# Mutating a minibinder against shikimate kinase

The target is shikimate kinase from Candidatus Kaiserbacteria bacterium.

Target sequence: MANLTLIGMAGAGKSHVGRRLAERLGYEFLDIDTYLENQYGKELEKIVEELGDERFIDVEGKAIIEATNGRDAHVFSPGGSSVYEPEAMDHLGKISRIVYLRVPFETIQKRIGDSPERMGRIIGIKGQSFRELYDKRAVLYEKYAHHVVDIGEDAEATLKKIFGFLDMEEAAHA

Starting binder: SMSPRGRRLYDAFREYYEVLKEYGTPEEAEDVEEMRRLLERVEADPGDEAAVEAMREYALRLMRRR

Computed backbone of the complex, before any changes:
């Protein structure tokens, strides 16, 4: 059985959806942020503060490759900045089906915008607006995704869409 | 009548169509409409193997879209 990778902006619900998806498939769930926190013995936010954006992206990319290599029957949830590391994304594309959870800008802004701390910790936010960051990241997510799922407020609808395209793909290849 | 393979594809395709019809976004509207047309064609004549193959080809294109 192939692996699945969920990508998208912070606040898209990747971990929530990913755990439920793994549960229904009988798969393991691997959150790359948690993997990094275990390696460093500290919270992700502190790791980012200590390394800065450029070094964190490099560290995150290496962690993705290391943590996912040789795994099967997994749902992977890399951080929103993972798309800035092309080697990691190419690796994920070879070992899994990449699904982009595309949430409208306004929804992400509501989920994050009430927390200046969360906004300030977004990789790459310095020197641009949140809209600019969202738009640039959307291009990258679309570049790497095998499938895009447009979602609103309802996590159950997201799961139904994901299961629907997986079932259809299996039937079409049979 | 449809083959077992064709029936399995039809069931999965119809389920996905229903999900997108209920939960789809404006960006998915063209896919919903094309899926509707393909489903209607198969439903009108379940023995039409060309209609089932067209449905299969469309499903595969959806999976490769970037």
């Amino acid at each position: 059985m192939a692996n699945l990778t969920l990508i998208g902006m912070a606040g898209a619900g990747k971990s929530h959806v990913g755990r439920r998806l793994a549960e229904r498939l009988g798969y393991e769930f691997l959150d790359i942020d948690t993997y990094l926190e275990n390696q460093y013995g500290k919270e992700l936010e502190k790791i980012v503060e200590e390394l800065g954006d450029e070094r964190f992206i490099d560290v995150e990319g290496k962690a993705i490759i290391e943590a996912t290599n040789g795994r099967d029957a997994h749902v992977f949830s890399p951080g929103g900045s993972s798309v800035y590391e092309p080697e990691a994304m190419d690796h994920l594309g070879k070992i899994s089906r990449i699904v982009y959870l595309r949430v409208p800008f306004e929804t992400i802004q509501k989920r994050i915008g009430d927390s200046p701390e969360r906004m300030g910790r977004i990789i790459g936010i310095k020197g641009q607006s949140f809209r600019e960051l969202y738009d640039k990241r959307a291009v990258l997510y679309e570049k790497y995704a095998h499938h895009v799922v447009d979602i609103g407020e309802d996590a159950e609808a997201t799961l139904k869409k994901i299961f629907g395209f997986l079932d259809m793909e299996e039937a079409a290849h049979a | 009548s449809m083959s077992p393979r064709g029936r399995r594809l039809y069931d999965a395709f119809r389920e996905y169509y229903e999900v997108l019809k209920e939960y789809g976004t404006p960006e998915e509207a063209e896919d919903v409409e094309e899926m509707r047309r393909l489903l209607e064609r198969v439903e009108a004549d379940p023995g039409d193997e060309a209609a089932v193959e067209a449905m299969r080809e469309y499903a595969l294109r959806l999976m490769r879209r970037r």

All structures and binding outcomes here come from computation, not measurement.

## V19→F and M63→A

Problem: In the binder's first helix, V19 rests against target K160 and K161, while loop residue M63 touches target H147, F165, M168 and E169. What happens when the first grows and the second shrinks?

Solution: The variant ranks far worse than the start and cannot be placed reliably on the target. Crowding by phenylalanine or lost methionine packing could be responsible.

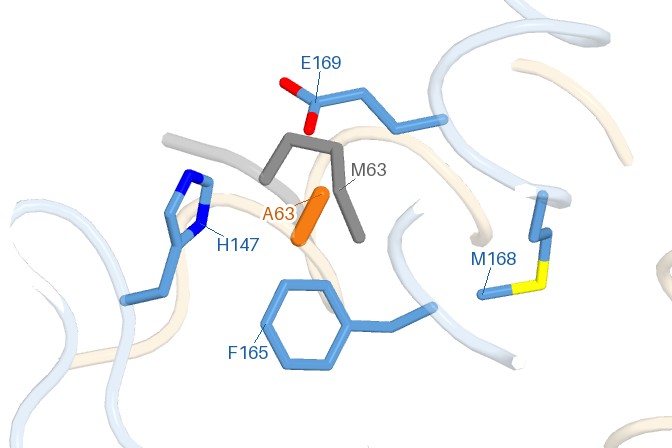
Binder M63→A near target H147, F165, M168 and E169, with the old side chain gray, the new one orange and target residues blue. Only one of the repeated predictions is pictured each time, with dashes for its possible hydrogen bonds; some don't hold up in repeat predictions, and the text doesn't count them.

## A12→Q and Y23→R

Problem: On binder helix 1, A12 meets target D167 and M168. Y23 lies against target A157 and K160, and its backbone hydrogen-bonds to K161. How do long polar replacements fare?

Solution: They are predicted to destabilize the complex greatly. No dependable arrangement emerges, perhaps because glutamine needs too much room or arginine repels the target's lysines.

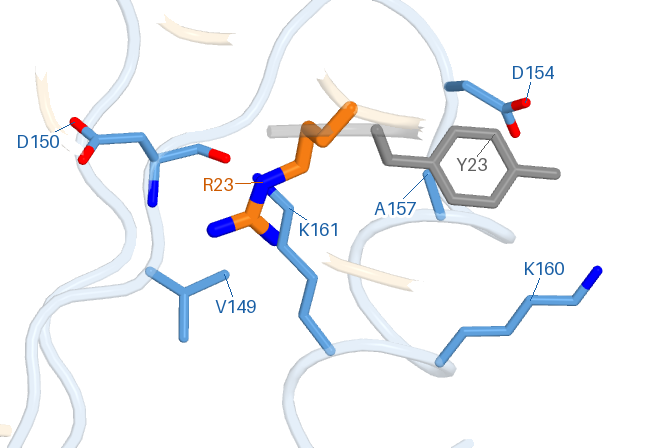
Y23→R, overlaid on the earlier pose, near target A157, K160 and K161.

## A12→P and L60→V

Problem: Binder A12 sits against target D167 and M168, and L60, on helix 3, covers target A172 and H173. What do proline and valine do here?

Solution: This variant is expected to be a weaker binder. P12 keeps only target D167, V60 just grazes A172, and binder R5 loses its packing against A174. Thinner packing may explain it, as may proline's tendency to disturb helices.

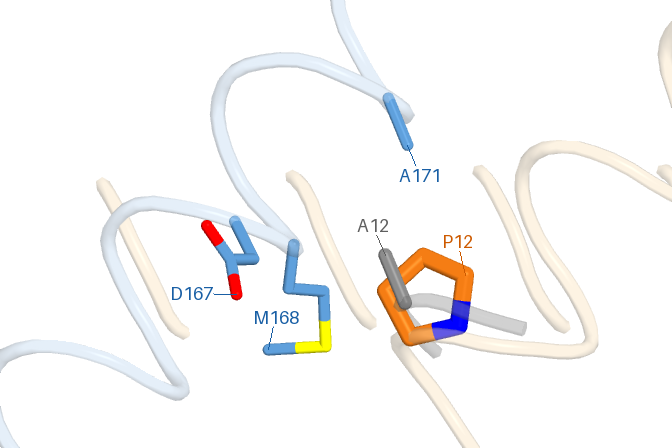
A12→P beside target D167, M168 and A171.

## E28→G and M35→A

Problem: On binder helix 2, E28 forms a salt bridge with target K161 while touching the like-charged D150. M35 only brushes target M168. What follows from trimming both?

Solution: Predicted binding is much weaker, with no trustworthy placement. Glycine cannot make the salt bridge and may loosen the helix, though M35→A could also contribute.

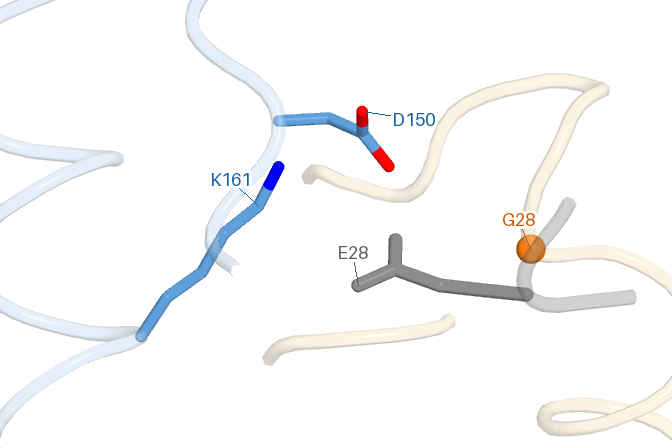
E28→G with target D150 and K161.

## L9→A and E28→A

Problem: Binder L9, on helix 1, contacts target A171 and A172, and E28 pairs with target K161. What if both become helix-friendly alanine?

Solution: The variant ranks far worse, and its position on the target is uncertain. Since alanine suits helices, missing side-chain contacts seem the likelier cause.

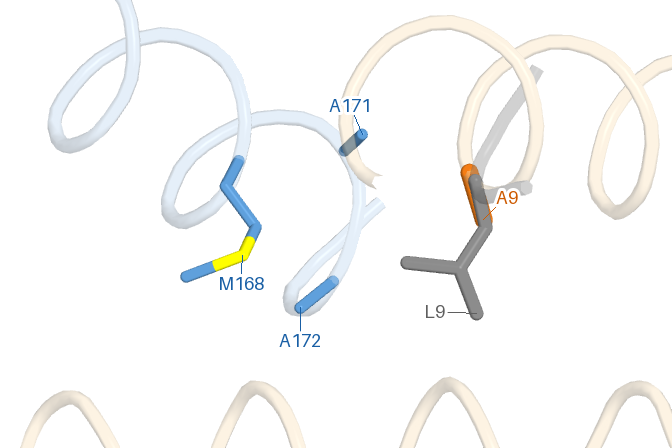
L9→A near target M168, A171 and A172.

## Y23→D and T25→Y

Problem: Binder Y23 leans on target A157 and K160, and T25, in the following loop, touches target D150. How does an acid at 23 with a ring at 25 compare?

Solution: It is predicted to bind more weakly. Yet D23 forms a salt bridge with target K161, and Y25 contacts target D150 and I151 while hydrogen-bonding to the I151 and G152 backbones. These gains may not repay the loss of Y23's packing.

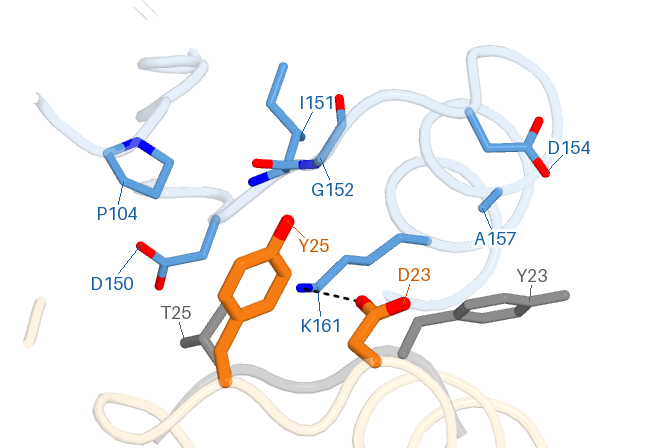
T25→Y and Y23→D among target D150, I151, G152, A157 and K161.

## R8→L and E28→R

Problem: Binder R8, on helix 1, makes a salt bridge with target E170, as E28 does with target K161. What comes of removing one charge and reversing the other?

Solution: A large destabilization is predicted, leaving no clear binding mode. Arginine at 28 might suit target D150, but repulsion from K161 and the loss of the original bridges plausibly matter more.

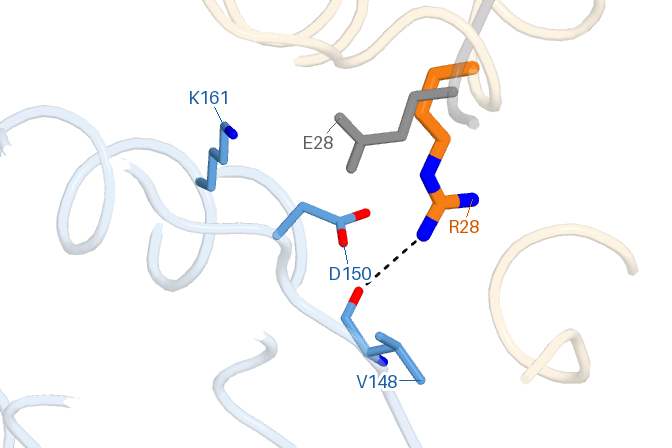
E28→R beside target V148, D150 and K161.

## Y16→S and R56→A

Problem: Y16, on binder helix 1, spans target K161, G164, F165 and M168. R56, on helix 3, touches target A172 and hydrogen-bonds to its backbone. How do small side chains compare?

Solution: The expected result is a far weaker binder, with no reliable fit. Target G164 has no side chain, so it probably leaves a hollow that tyrosine fills and serine cannot. R56→A may add to the loss.

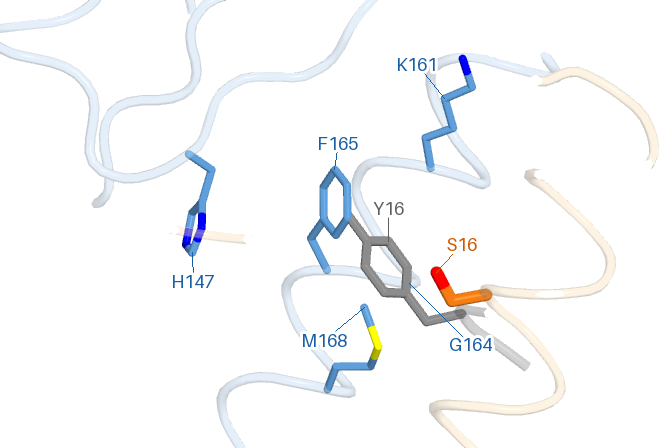
Y16→S facing target K161, G164, F165 and M168.

## F13→D and E27→Q

Problem: Binder F13, on helix 1, presses against target M168, whereas E27, on helix 2, has no steady partner. What if 13 gains a charge and 27 loses one?

Solution: This pair ranks far worse and yields no credible complex. Aspartate beside a greasy methionine is the likelier culprit, since burying a charge is costly.

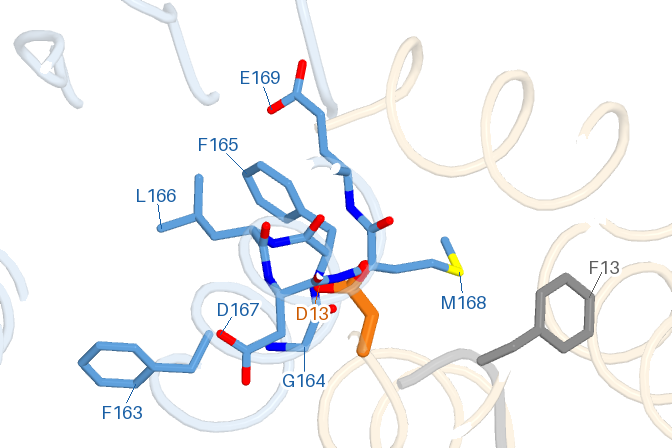
F13→D, overlaid on the earlier pose, near target G164, D167 and M168.

## V19→I and M63→P

Problem: Binder V19 touches target K160 and K161, and M63 reaches target H147, F165, M168 and E169. What do a slightly larger branched residue and a rigid ring bring?

Solution: The variant is predicted to bind more tightly and replaces the start as the best design so far. I19 keeps both lysines, P63 lies against target H146 and H147, and binder R8 gains a salt bridge with target D167. Fuller packing at 19 or a stiffer loop could be the reason.

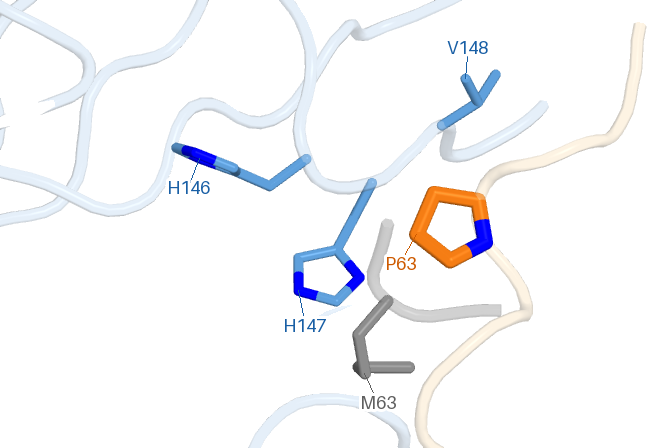
M63→P, with the old binder overlaid on the new pose, near target H146, H147 and V148.

## R5→K and E27→P

Problem: R5, on binder helix 1, touches target A174 and hydrogen-bonds to its backbone. E27 now skims target R102 and D150. Do lysine and proline change the ranking?

Solution: It stays about the same, so neither is kept. K5 touches A174 without the hydrogen bond, P27 remains marginal, and binder P63 loses its packing on target H146. Both mutated positions appear peripheral.

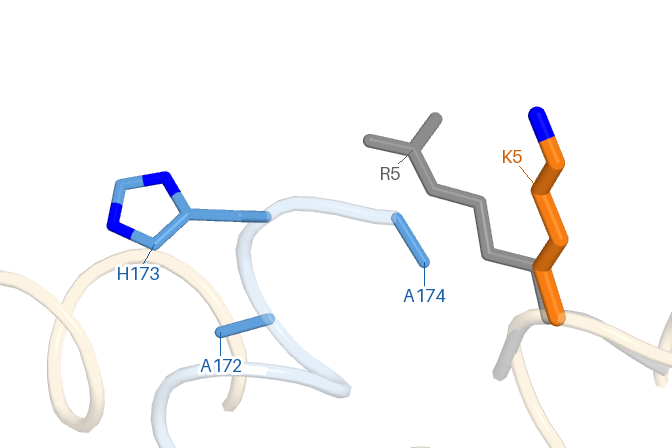
R5→K beside target A172, H173 and A174.

## E15→R and E28→D

Problem: E15, on binder helix 1, has no consistent target contact, while E28 bridges to target K161 and presses on D150. What if one acid turns basic and the other shortens?

Solution: Together they are predicted to stabilize the complex, and both join the best design so far. R15 forms a salt bridge with target D167. D28 keeps the K161 bridge and, though still near D150, no longer presses on it. Better charge pairing may outweigh the loss of binder Y23's hydrogen bonds to target K160 and K161.

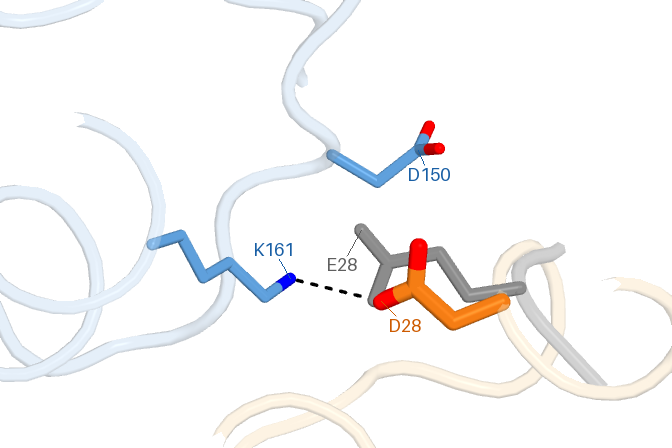
E28→D with target D150 and K161.

## R5→W and L60→N

Problem: Binder R5 rests on target A174, and L60 on target A172 and H173. How do a large aromatic and a small amide fare?

Solution: They rank worse than the best design so far. W5 keeps A174 and hydrogen-bonds to the target's A171 backbone, but N60 scarcely reaches leucine's partners. As with valine, reduced packing at 60 is a plausible cause.

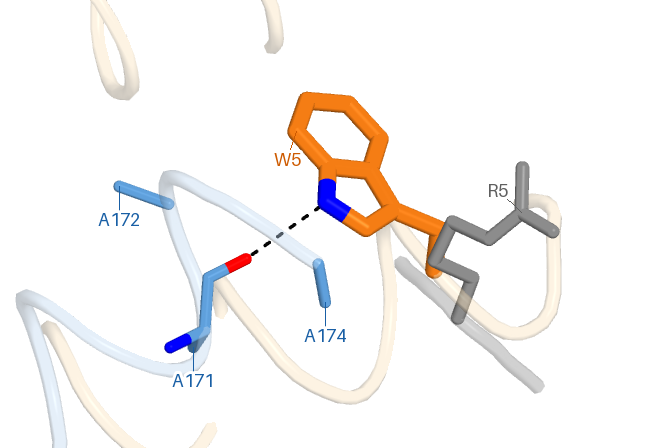
R5→W near target A171, A172 and A174.

## F13→I and P63→V

Problem: Binder F13 contacts target M168, while P63 now only brushes target H146, H147 and E169. What happens with branched hydrophobic residues at both?

Solution: Weaker binding is predicted. I13 still meets M168, as binder L62 now does, and V63 contacts target F165 and E169, while binder R56 loses its packing on target A172. These mixed changes do not clearly explain the result.

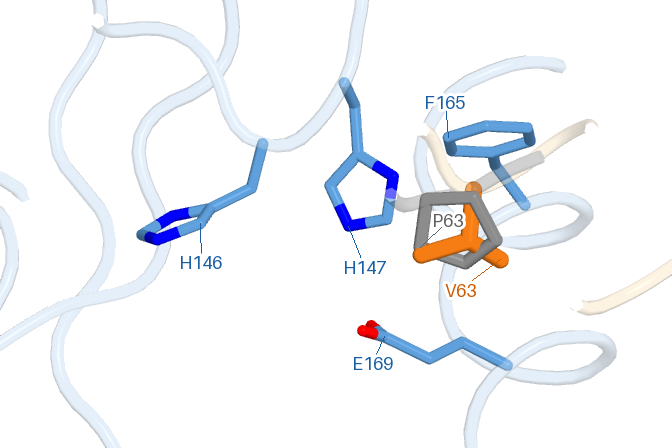
P63→V among target H146, H147, F165 and E169.

## Y16→D and D28→Y

Problem: Binder Y16 covers target K161, G164, F165 and M168, and D28 pairs with K161. What if ring and acid trade places?

Solution: The swap ranks far worse, and the modelled binder finds no convincing position. The interface probably depends on where each group sits: aspartate cannot cover a hydrophobic patch, and tyrosine cannot supply the salt bridge.

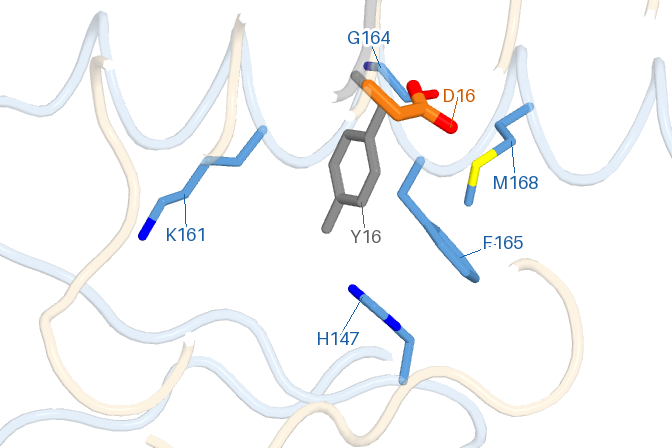
Y16→D, overlaid on the earlier pose, facing target K161, G164, F165 and M168.

## I19→R and L62→M

Problem: Binder I19 lies along target K160 and K161, and L62, on helix 3, lightly touches target H146, H147 and M168. What do longer, flexible side chains do?

Solution: This is expected to be a much weaker binder. R19 contacts target K160 and G164 and hydrogen-bonds to the K160 backbone but leaves K161, while M62 grazes M168. A positive charge beside the lysines may be the main cost.

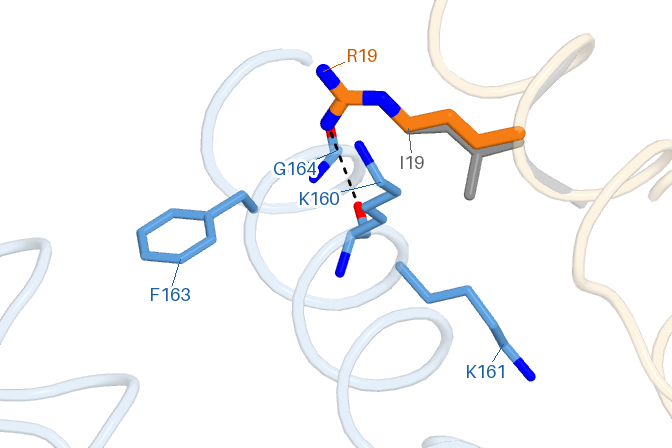
I19→R near target K160, K161 and G164.

## T25→D and A59→Y

Problem: Binder T25 now touches target I151, and A59, on helix 3, sits against target M168. What results from an acid in the loop and a ring on the helix?

Solution: The pair is predicted to destabilize the complex severely. Y59 contacts target M168, E169 and A172 and hydrogen-bonds to E169 and the F165 backbone. However, D25 sits near the like-charged target D150, binder Y16 and L20 lose target K161, and binder L9 loses A172. Repulsion, or a bulky ring displacing helix 1, could explain it.

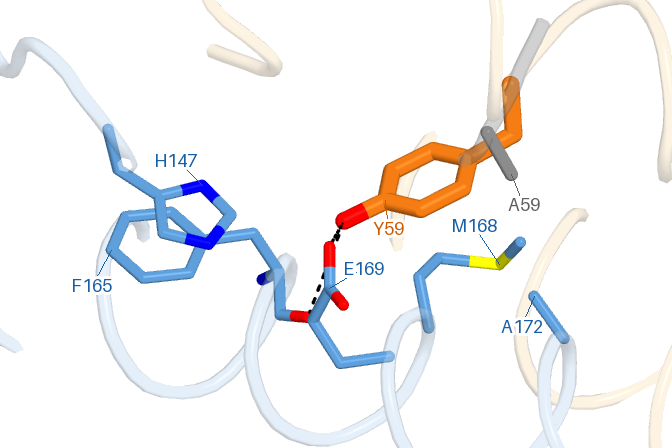
A59→Y beside target F165, M168, E169 and A172.

## What the target wants

The best design overall carries V19→I, M63→P, E15→R and E28→D. It ranks far better than the start, and its interface is predicted with confidence.

Final binder: SMSPRGRRLYDAFRRYYEILKEYGTPEDAEDVEEMRRLLERVEADPGDEAAVEAMREYALRLPRRR

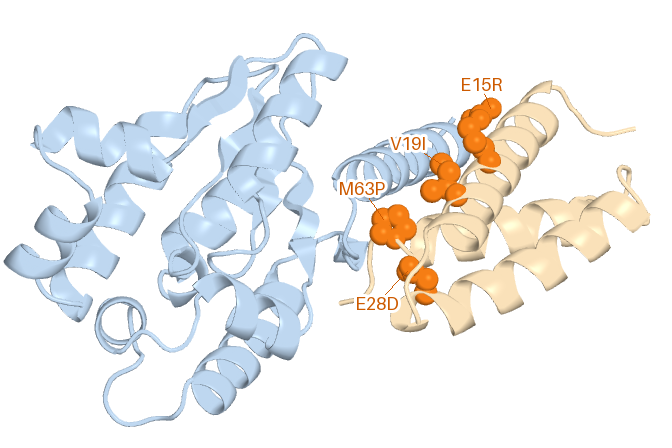
The whole final complex, with the target pale blue, the binder pale orange and side chains that differ from the start as orange spheres.

The predictions favor a largely hydrophobic binder face along the target helix running from A157 to H173. Binder Y16 lies over target G164 and F165, while aromatic F13 and small A12 and A59 surround target M168. Binder I19, L20 and Y23 supply uncharged packing around target K160 and K161, and leucines at 9 and 60 cover target A171 to H173.

Around that face, the predictions favor an acid at binder 28 for target K161, since every variant lacking one ranks far worse. Aspartate there is favored together with R15, which reaches target D167, and P63 is favored together with I19.

The predictions discourage bulk at binder 12 or 59, acids at 13, 16 or 25, arginine facing the target's lysines, and smaller residues at 9, 16 or 60. Because the mutations come in pairs, each single-position preference remains an inference. New hydrogen bonds appear to be poor compensation when existing packing is lost.